Side-chain changes in a minibinder designed against a SnoaL-like enzyme

The target was a predicted SnoaL-like aldol condensation-catalyzing enzyme from Nonomuraea maritima.

Target sequence: MTDNKSIVQQALTALVATGDVDALAPLLRDDFVHHRPDSTSASKAEWLAAVRAALVPLAGMHVEIQHLLADGDHVVMHSRRRLPGGTAEIAVVDVWRLDDGLIAEAWEIIEPVSRAAANLTWWEPADH

Starting binder sequence: SELEEKLRAMTPEELVEYLEAMPKASPLAIDMIVGFYEDAKENGDEDGLEVSVKAAKKVVEAQ

Structure prediction before any mutation:
């Protein structure tokens, strides 16, 4: 049975594993909107163009899914990503909203892992 | 290379500004490359810095 998680995993495969933008496009609604970390947005056509242009500079990017969660129409994918040959990591959270079996909207949060570690101490007293 | 040395010398904030000025640069590539670059600089991770600089160089060279 195809569910919202499976649709998101197909999109991830198209984006990262194969770079097949033509396989990605039919998974998206015509009115799809993607929101960048800075809250600016892109239409379906703009976002697909951005994906296509990203294939070379991000070639071979490794994505390790930490959590894939679904509730109602939303899927949350929490991943760690690295470029080949290096140890630098980013943590990425992608929130996908689906409508009638197609991806309608997405939000992305990106955090360098080193900055995430600094943020973990925000709740601690100044002295340990 | 000279471009790699220039990119390596930037702060993450300078790199965002530099890449965002590139008319053909993918916003998706910028967001992730700057993330890798910042992580590498914060950790003193020379290998991570090298690969993130090379990714940024590909963005510049695609113009």

Binding was never measured, and every structure and outcome described here came from computational prediction.

Variant 1. Tyrosine in place of Glu20 (helix 2) and tryptophan in place of Pro27 (helix 3) were expected to hurt. The tryptophan kept proline's contact with target Arg36 and extended to His34, Ala42, Trp47 and Ala50. The neutral tyrosine, however, offered Arg36 only a hydrogen bond where glutamate had formed a salt bridge. The lost charge pairing may have outweighed the added packing, and the starting design remained the baseline.

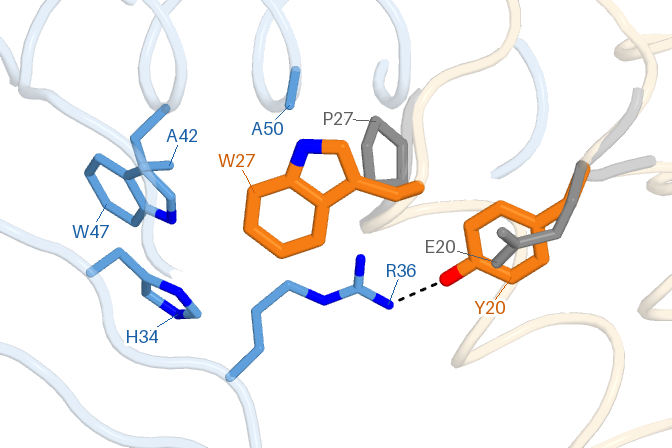
Tyr20 and Trp27 near target His34, Arg36 and Trp47, with old side chains in gray, new ones in orange and target residues in blue. These views use one predicted model apiece and draw its polar contacts as dashes; a bond that most other predictions lack is treated as absent in the text.

Variant 2. With histidine in place of Met32 (helix 3) and aspartate in place of loop residue Gly44, the modelled interface improved. Histidine preserved methionine's packing against target Leu58, Met61 and Ile90, reached Ile110 and hydrogen-bonded to Arg81. A ring that can both pack and hydrogen-bond plausibly suited this partly polar site, whereas position 44 made no persistent contact before or after. Both changes entered the baseline.

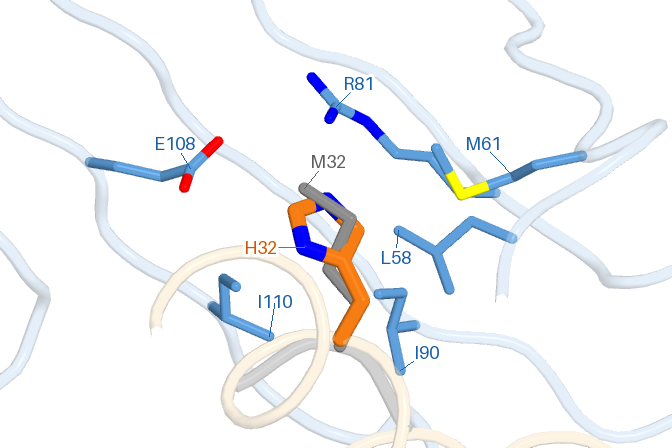
Histidine in place of Met32, among target Leu58, Met61, Arg81 and Ile90.

Variant 3. Asparagine in place of Pro27, alanine in place of Asp39 (helix 3) and serine in place of Gly48 (helix 4) were predicted to stabilize the complex. Asn27 lay against target Arg36, as proline had. Ala39 gave up aspartate's hydrogen bonds to target Glu89, Val113 and Ser114 but still touched Pro112. Ser48 bonded to the backbone of target Thr87 and Ala88, which glycine had only grazed.

Nearby, binder Asn43 gained backbone hydrogen bonds to target Val113 and Arg115, while binder Glu38 lost its salt bridge to Arg115. The new arrangement may have fitted these loops better, and all three changes were carried forward.

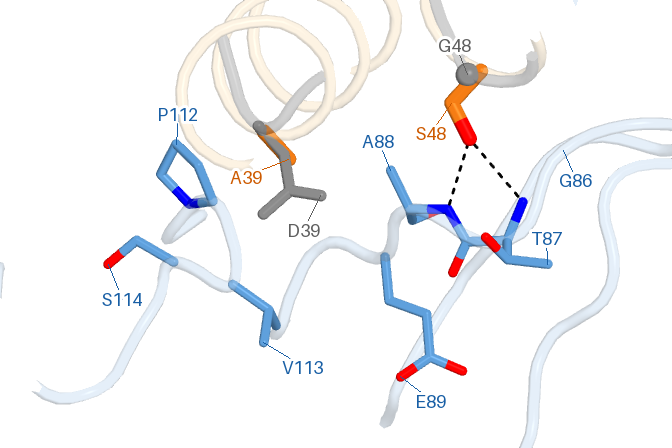
Ala39 and Ser48 beside target Thr87, Ala88, Pro112 and Val113.

Variant 4. Arginine in place of Val16 (helix 2), together with alanine in place of Gly35 (helix 3), was expected to help. Alanine packed against target Ile90, which glycine had scarcely reached, and it also generally favors helices. Valine had made no lasting contact, and Arg16 sat near the like-charged target Arg36, so its contacts suggested no benefit. The effects were not separated, and both changes joined the baseline.

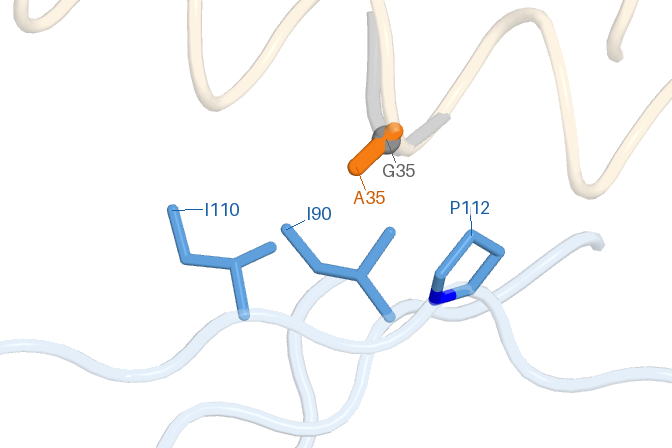
Alanine in place of Gly35, near target Ile90, Ile110 and Pro112.

Variant 5. Tryptophan in place of both Arg16 and Phe36 (helix 3), with isoleucine in place of Ser48, was predicted to destabilize the complex greatly. Trp16 only brushed the target. Trp36 retained phenylalanine's packing against target Met61, Arg81, Arg82, Leu83 and Ile90 and added a backbone hydrogen bond. Lacking a hydroxyl, Ile48 could not bond to target Thr87 and Ala88, and the hydrogen bonds of binder Asn43 and Asp45 also disappeared. Loss of these loop attachments was a plausible cause, and the baseline stood.

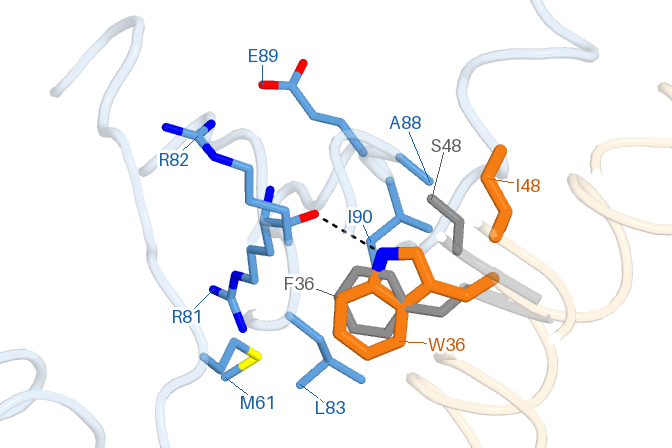
Trp36 and Ile48 with target Met61, Arg81, Leu83, Ala88 and Ile90.

Variant 6. Tyrosine in place of Leu28 and arginine in place of Ile33, both in helix 3, made the modelled interface deteriorate sharply. Leucine had lightly touched the target surface around Trp47 and Ala54, and isoleucine had rested on target Leu58. The variant could not be placed reliably, so its contacts offered no explanation, though added bulk or charge on this hydrophobic surface may have been responsible. Neither change was kept.

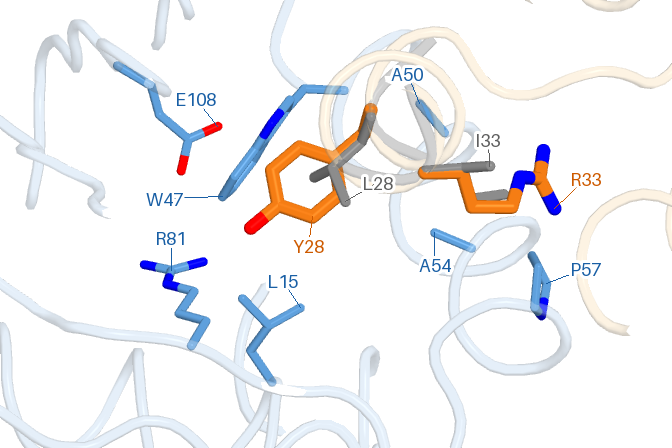
Tyr28 and Arg33, shown with target Trp47, Ala50, Ala54 and Pro57.

Variant 7. Arginine in place of Phe36, phenylalanine in place of Ala39 and methionine in place of Ala55 (helix 4) were expected to hurt severely. Again no dependable binding position emerged. The changes put a charge at a largely hydrophobic site and enlarged small residues facing target Pro112 (position 39) and Pro57 and Leu83 (position 55). Any of these might have disrupted the fit, and all were discarded.

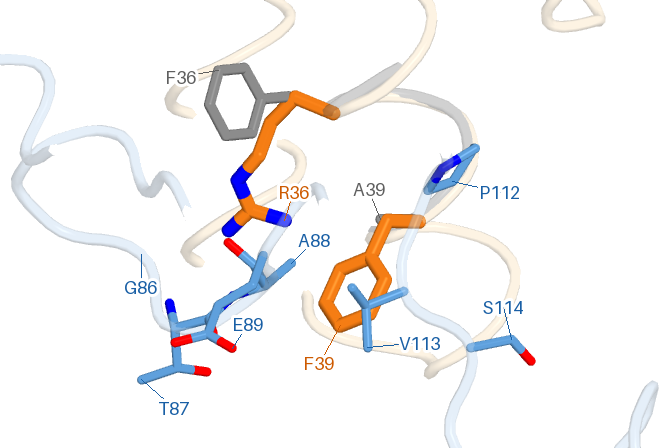
Arg36 and Phe39 overlaid on the baseline pose, near target Ala88, Glu89 and Pro112.

Variant 8. Aspartate in place of Ala39 and glycine in place of Ser48 were predicted to destabilize the complex strongly. Asp39 recovered its hydrogen bonds to target Glu89, Val113 and Ser114, and binder Glu38 paired with target Arg115 again, but the backbone bonds from positions 43 and 48 vanished. Because Asn27 was still present, this partial reversal suggested that Ala39, Ser48 or both had contributed to the gain in variant 3. Both stayed in the baseline.

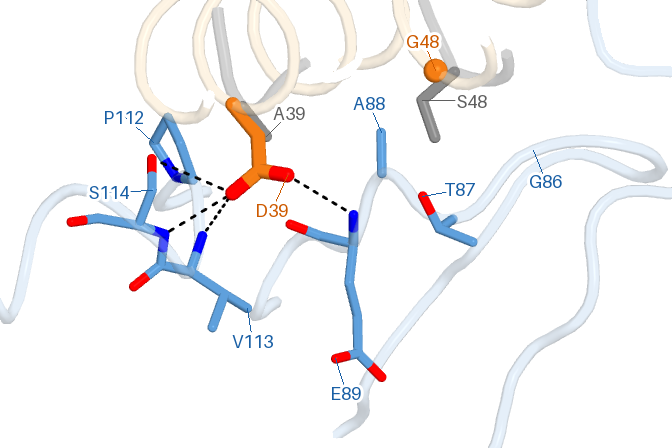
Asp39 and Gly48 next to target Thr87, Ala88, Val113 and Ser114.

Variant 9. With glycine in place of the loop residues Ser26 and Asp45, the modelled interface deteriorated markedly. Serine had hydrogen-bonded to the backbone of target Ala50 and packed against Ala50, Ala53 and Ala54, none of which glycine sustained. Gly45 reached target Thr87 only through its backbone, replacing aspartate's bond. The binder shifted and its Asn43 bonds broke, perhaps because the more flexible loops no longer held it in position. The baseline was retained.

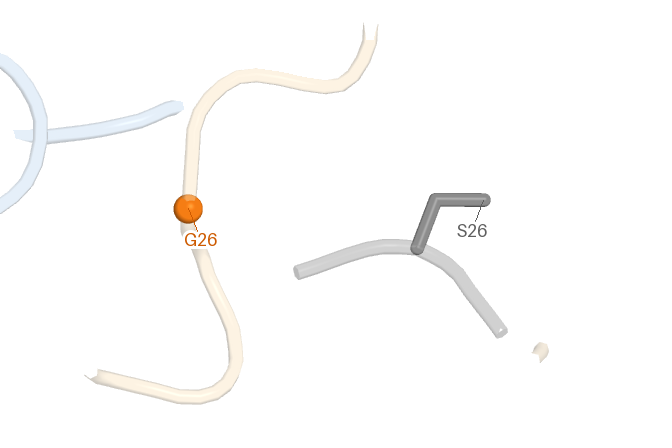
Glycine in place of Ser26, with the earlier binder overlaid on the new pose and no target residue near enough to show.

Variant 10. Leucine in place of Arg16 and methionine in place of His32 were expected to hurt considerably. Leu16 removed the like-charge approach to target Arg36 but made no stable contact. Met32 still packed against target Leu58 and Met61, yet exchanged Ile90 for Ile110 and lost the hydrogen bond to Arg81. Binder Ile33, Ala39 and Asn43 also lost contacts. The result was consistent with a role for histidine's polar ring, and neither change was adopted.

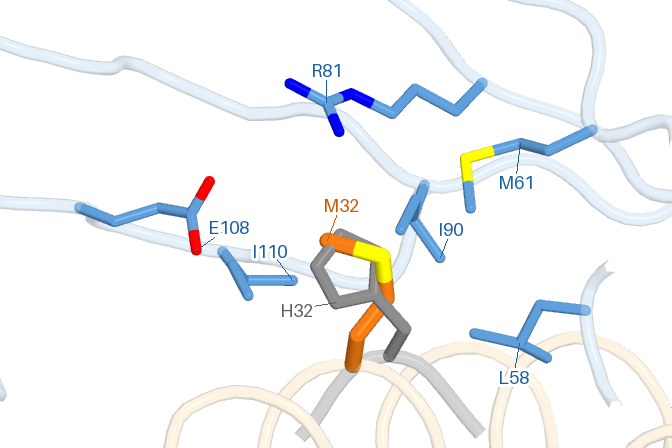
Methionine in place of His32, near target Leu58, Met61, Arg81 and Ile110.

Variant 11. Glutamine in place of Phe36 and serine in place of Asn43 (helix 3) were predicted to destabilize the complex. Glutamine bonded to the backbone of target Arg81 but no longer packed against that residue or Met61. The shorter serine lost asparagine's bonds to target Val113 and Arg115 and merely skimmed Ala88. Reduced packing and reduced reach could each have contributed, and the baseline was unchanged.

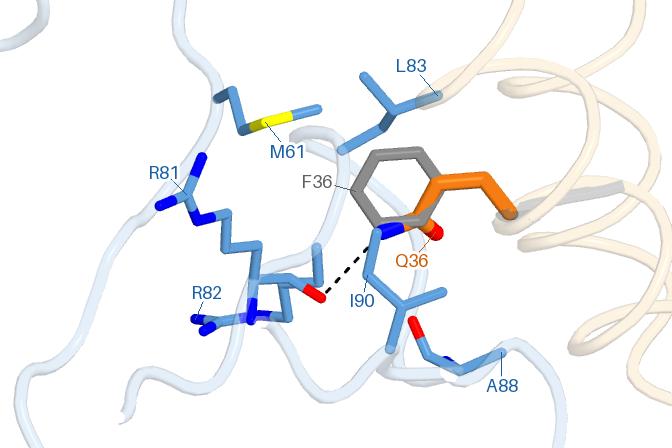
Glutamine in place of Phe36, beside target Met61, Arg81, Leu83 and Ile90.

Variant 12. The modelled interface deteriorated with isoleucine in place of Ala29 (helix 3) and leucine in place of Asp47 (helix 4). Ile29 extended alanine's contact with target Ala54 to Ala53 and Pro57, and Leu47 settled against target Gly85, which aspartate had hardly touched. However, binder Ser26 lost its hydrogen bond to target Ala50, and binder Glu20 its salt bridge to target Arg36. The extra bulk may have displaced these interactions, and the changes were dropped.

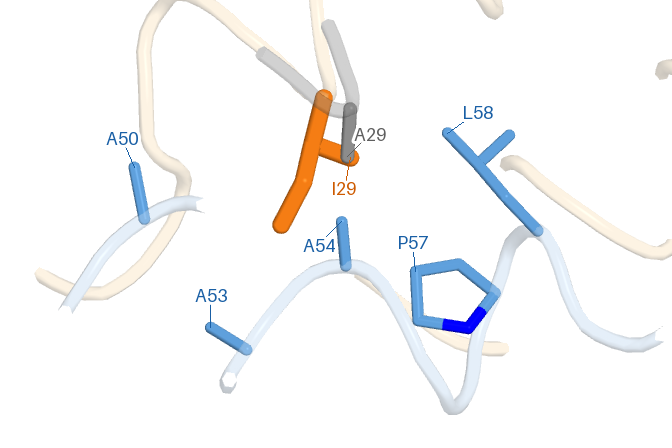
Isoleucine in place of Ala29, facing target Ala53, Ala54 and Pro57.

Variant 13. Isoleucine in place of Ser26, tyrosine in place of Phe36 and leucine in place of Val59 (helix 4) were expected to hurt substantially. Tyrosine kept phenylalanine's packing and added backbone hydrogen bonds to target Arg81 and Arg82. Ile26 could not form serine's bond to target Ala50, Leu59 drew away from target Pro57, and binder Lys58 left target Val56. These losses along the target helix may have outweighed the new bonds, so the baseline stood.

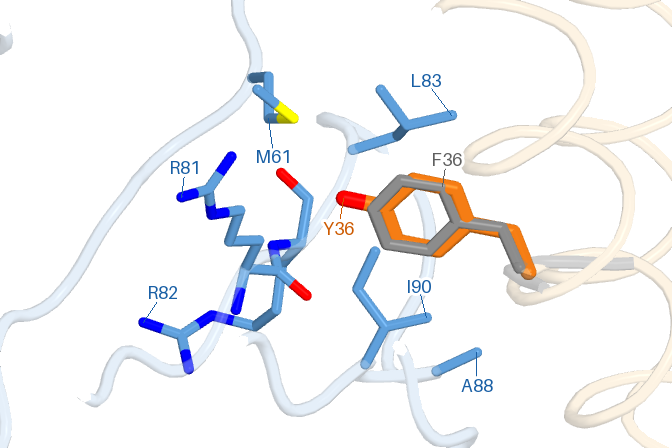
Tyrosine in place of Phe36, among target Met61, Arg81, Arg82 and Leu83.

Variant 14. Threonine in place of Ser26, aspartate in place of Ala39 and arginine in place of Lys58 (helix 4) made the modelled interface deteriorate greatly. Despite its hydroxyl, Thr26 touched target Ala50 without bonding to it. Arg58 hydrogen-bonded to the backbone of target Val56 and Pro57, where lysine had only packed. Asp39 again formed its loop bonds while binder Asn43 lost its own, suggesting competition around target Val113, and binder Glu20 lost its salt bridge. Nothing was carried forward.

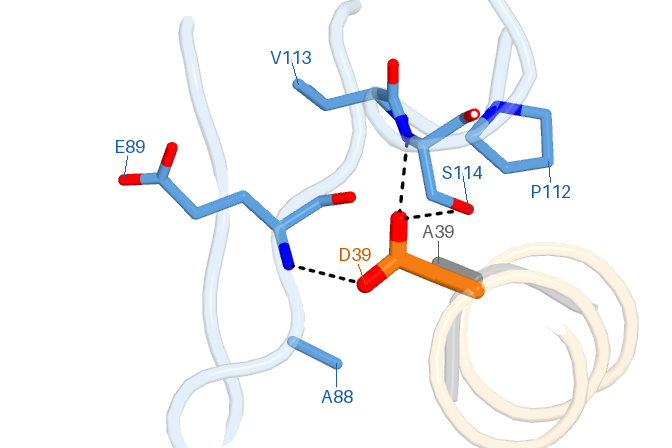
Aspartate in place of Ala39, near target Glu89, Val113 and Ser114.

Variant 15. Methionine in place of His32 and aspartate in place of Ala39 were predicted to destabilize the complex severely. Methionine packed against target Arg81 but did not hydrogen-bond to it as histidine had. Asp39 once more bonded to target Glu89, Val113 and Ser114, and the backbone bonds of binder Asn43 disappeared. With Ser48 still present, the serine alone evidently could not maintain that arrangement. The baseline was kept.

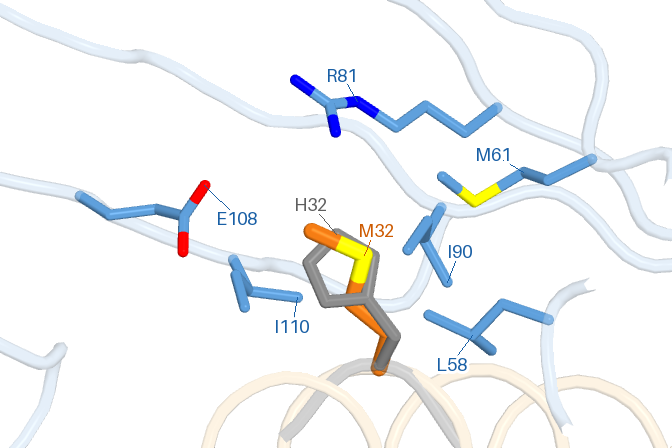
Methionine in place of His32, with target Leu58, Met61, Arg81 and Ile90.

Variant 16. Isoleucine in place of Ser26 and leucine in place of Phe36 were expected to hurt greatly. Ile26 packed against target Ala53 and Ala54 but lost Ala50 altogether. Leu36 touched target Leu83, Glu89 and Ile90 without reaching Met61, Arg81 or Arg82 as the aromatic ring had. Hydrophobicity alone seemed insufficient at one or both sites, and neither change was retained.

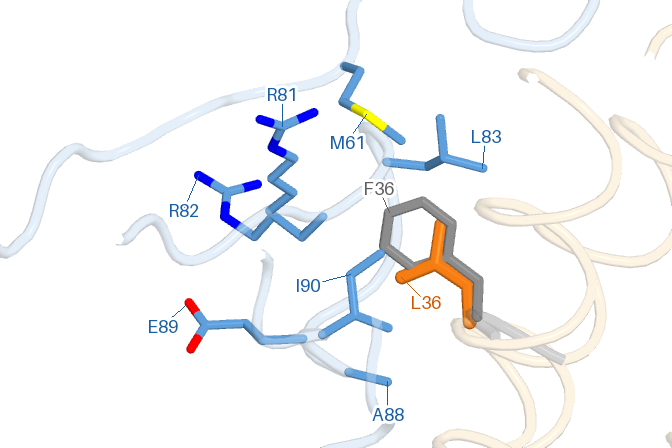
Leucine in place of Phe36, near target Met61, Leu83, Glu89 and Ile90.

Variant 17. With glycine in place of Asp45 and alanine in place of Ser48, the modelled interface deteriorated steeply. Neither new residue held a lasting contact, so the hydrogen bonds to target Thr87 and Ala88 were gone, and those of binder Asn43 went with them. This suggested that these polar side chains worked together to hold the adjacent target loops. The baseline was again retained.

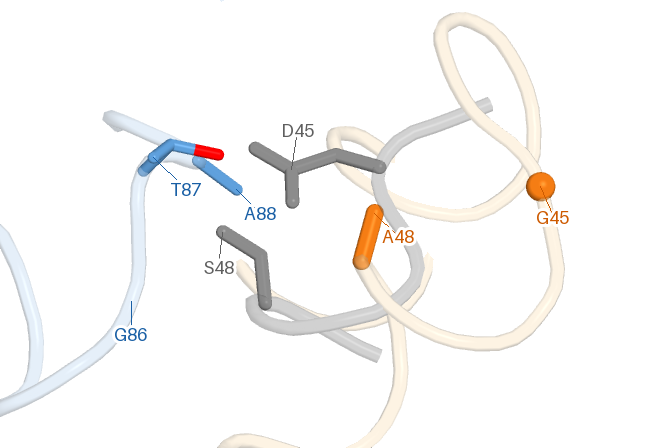
Gly45 and Ala48 beside target Gly86, Thr87 and Ala88.

The best design was variant 4, which carried Arg16, Asn27, His32, Ala35, Ala39, Asp44 and Ser48. Its interface was modelled with confidence, and it was predicted to form a far more stable complex than the starting design.

Final binder sequence: SELEEKLRAMTPEELREYLEAMPKASNLAIDHIVAFYEAAKENDDEDSLEVSVKAAKKVVEAQ

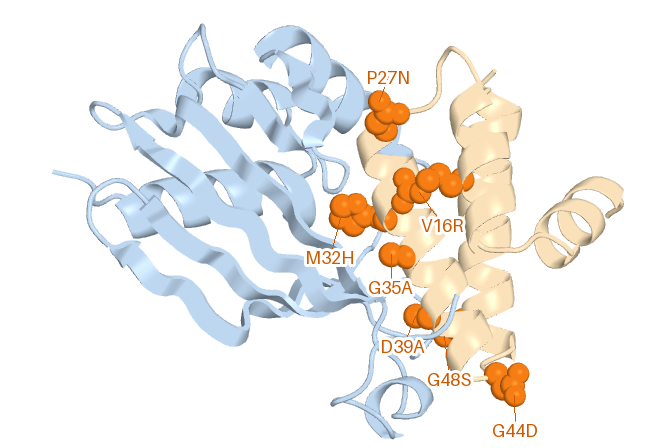
The whole final complex, with the target in pale blue, the binder in pale orange and side chains that differ from the start as orange spheres.

Because changes were always combined, the preferences at single positions remain inferences. At the center of the interface, the predictions favored phenylalanine at binder position 36, against target Met61, Leu83 and Ile90, and histidine at 32, packing while bonding to target Arg81. Around these, they favored hydrophobic Ile33 and Val59 against target Leu58 and Pro57, and alanine at binder positions 29, 35 and 39.

At the edges, the predictions favored short polar side chains: Ser26 for the backbone of target Ala50, Asn43 for that of Val113 and Arg115, and Asp45 and Ser48 for the Thr87–Ala88 loop. Binder Glu20 and Asp31 supplied negative charge opposite target Arg36. The predictions disfavored variants that removed these polar groups, restored Asp39, replaced Phe36, or put larger residues at positions 28 and 29, even when the new side chains made additional contacts.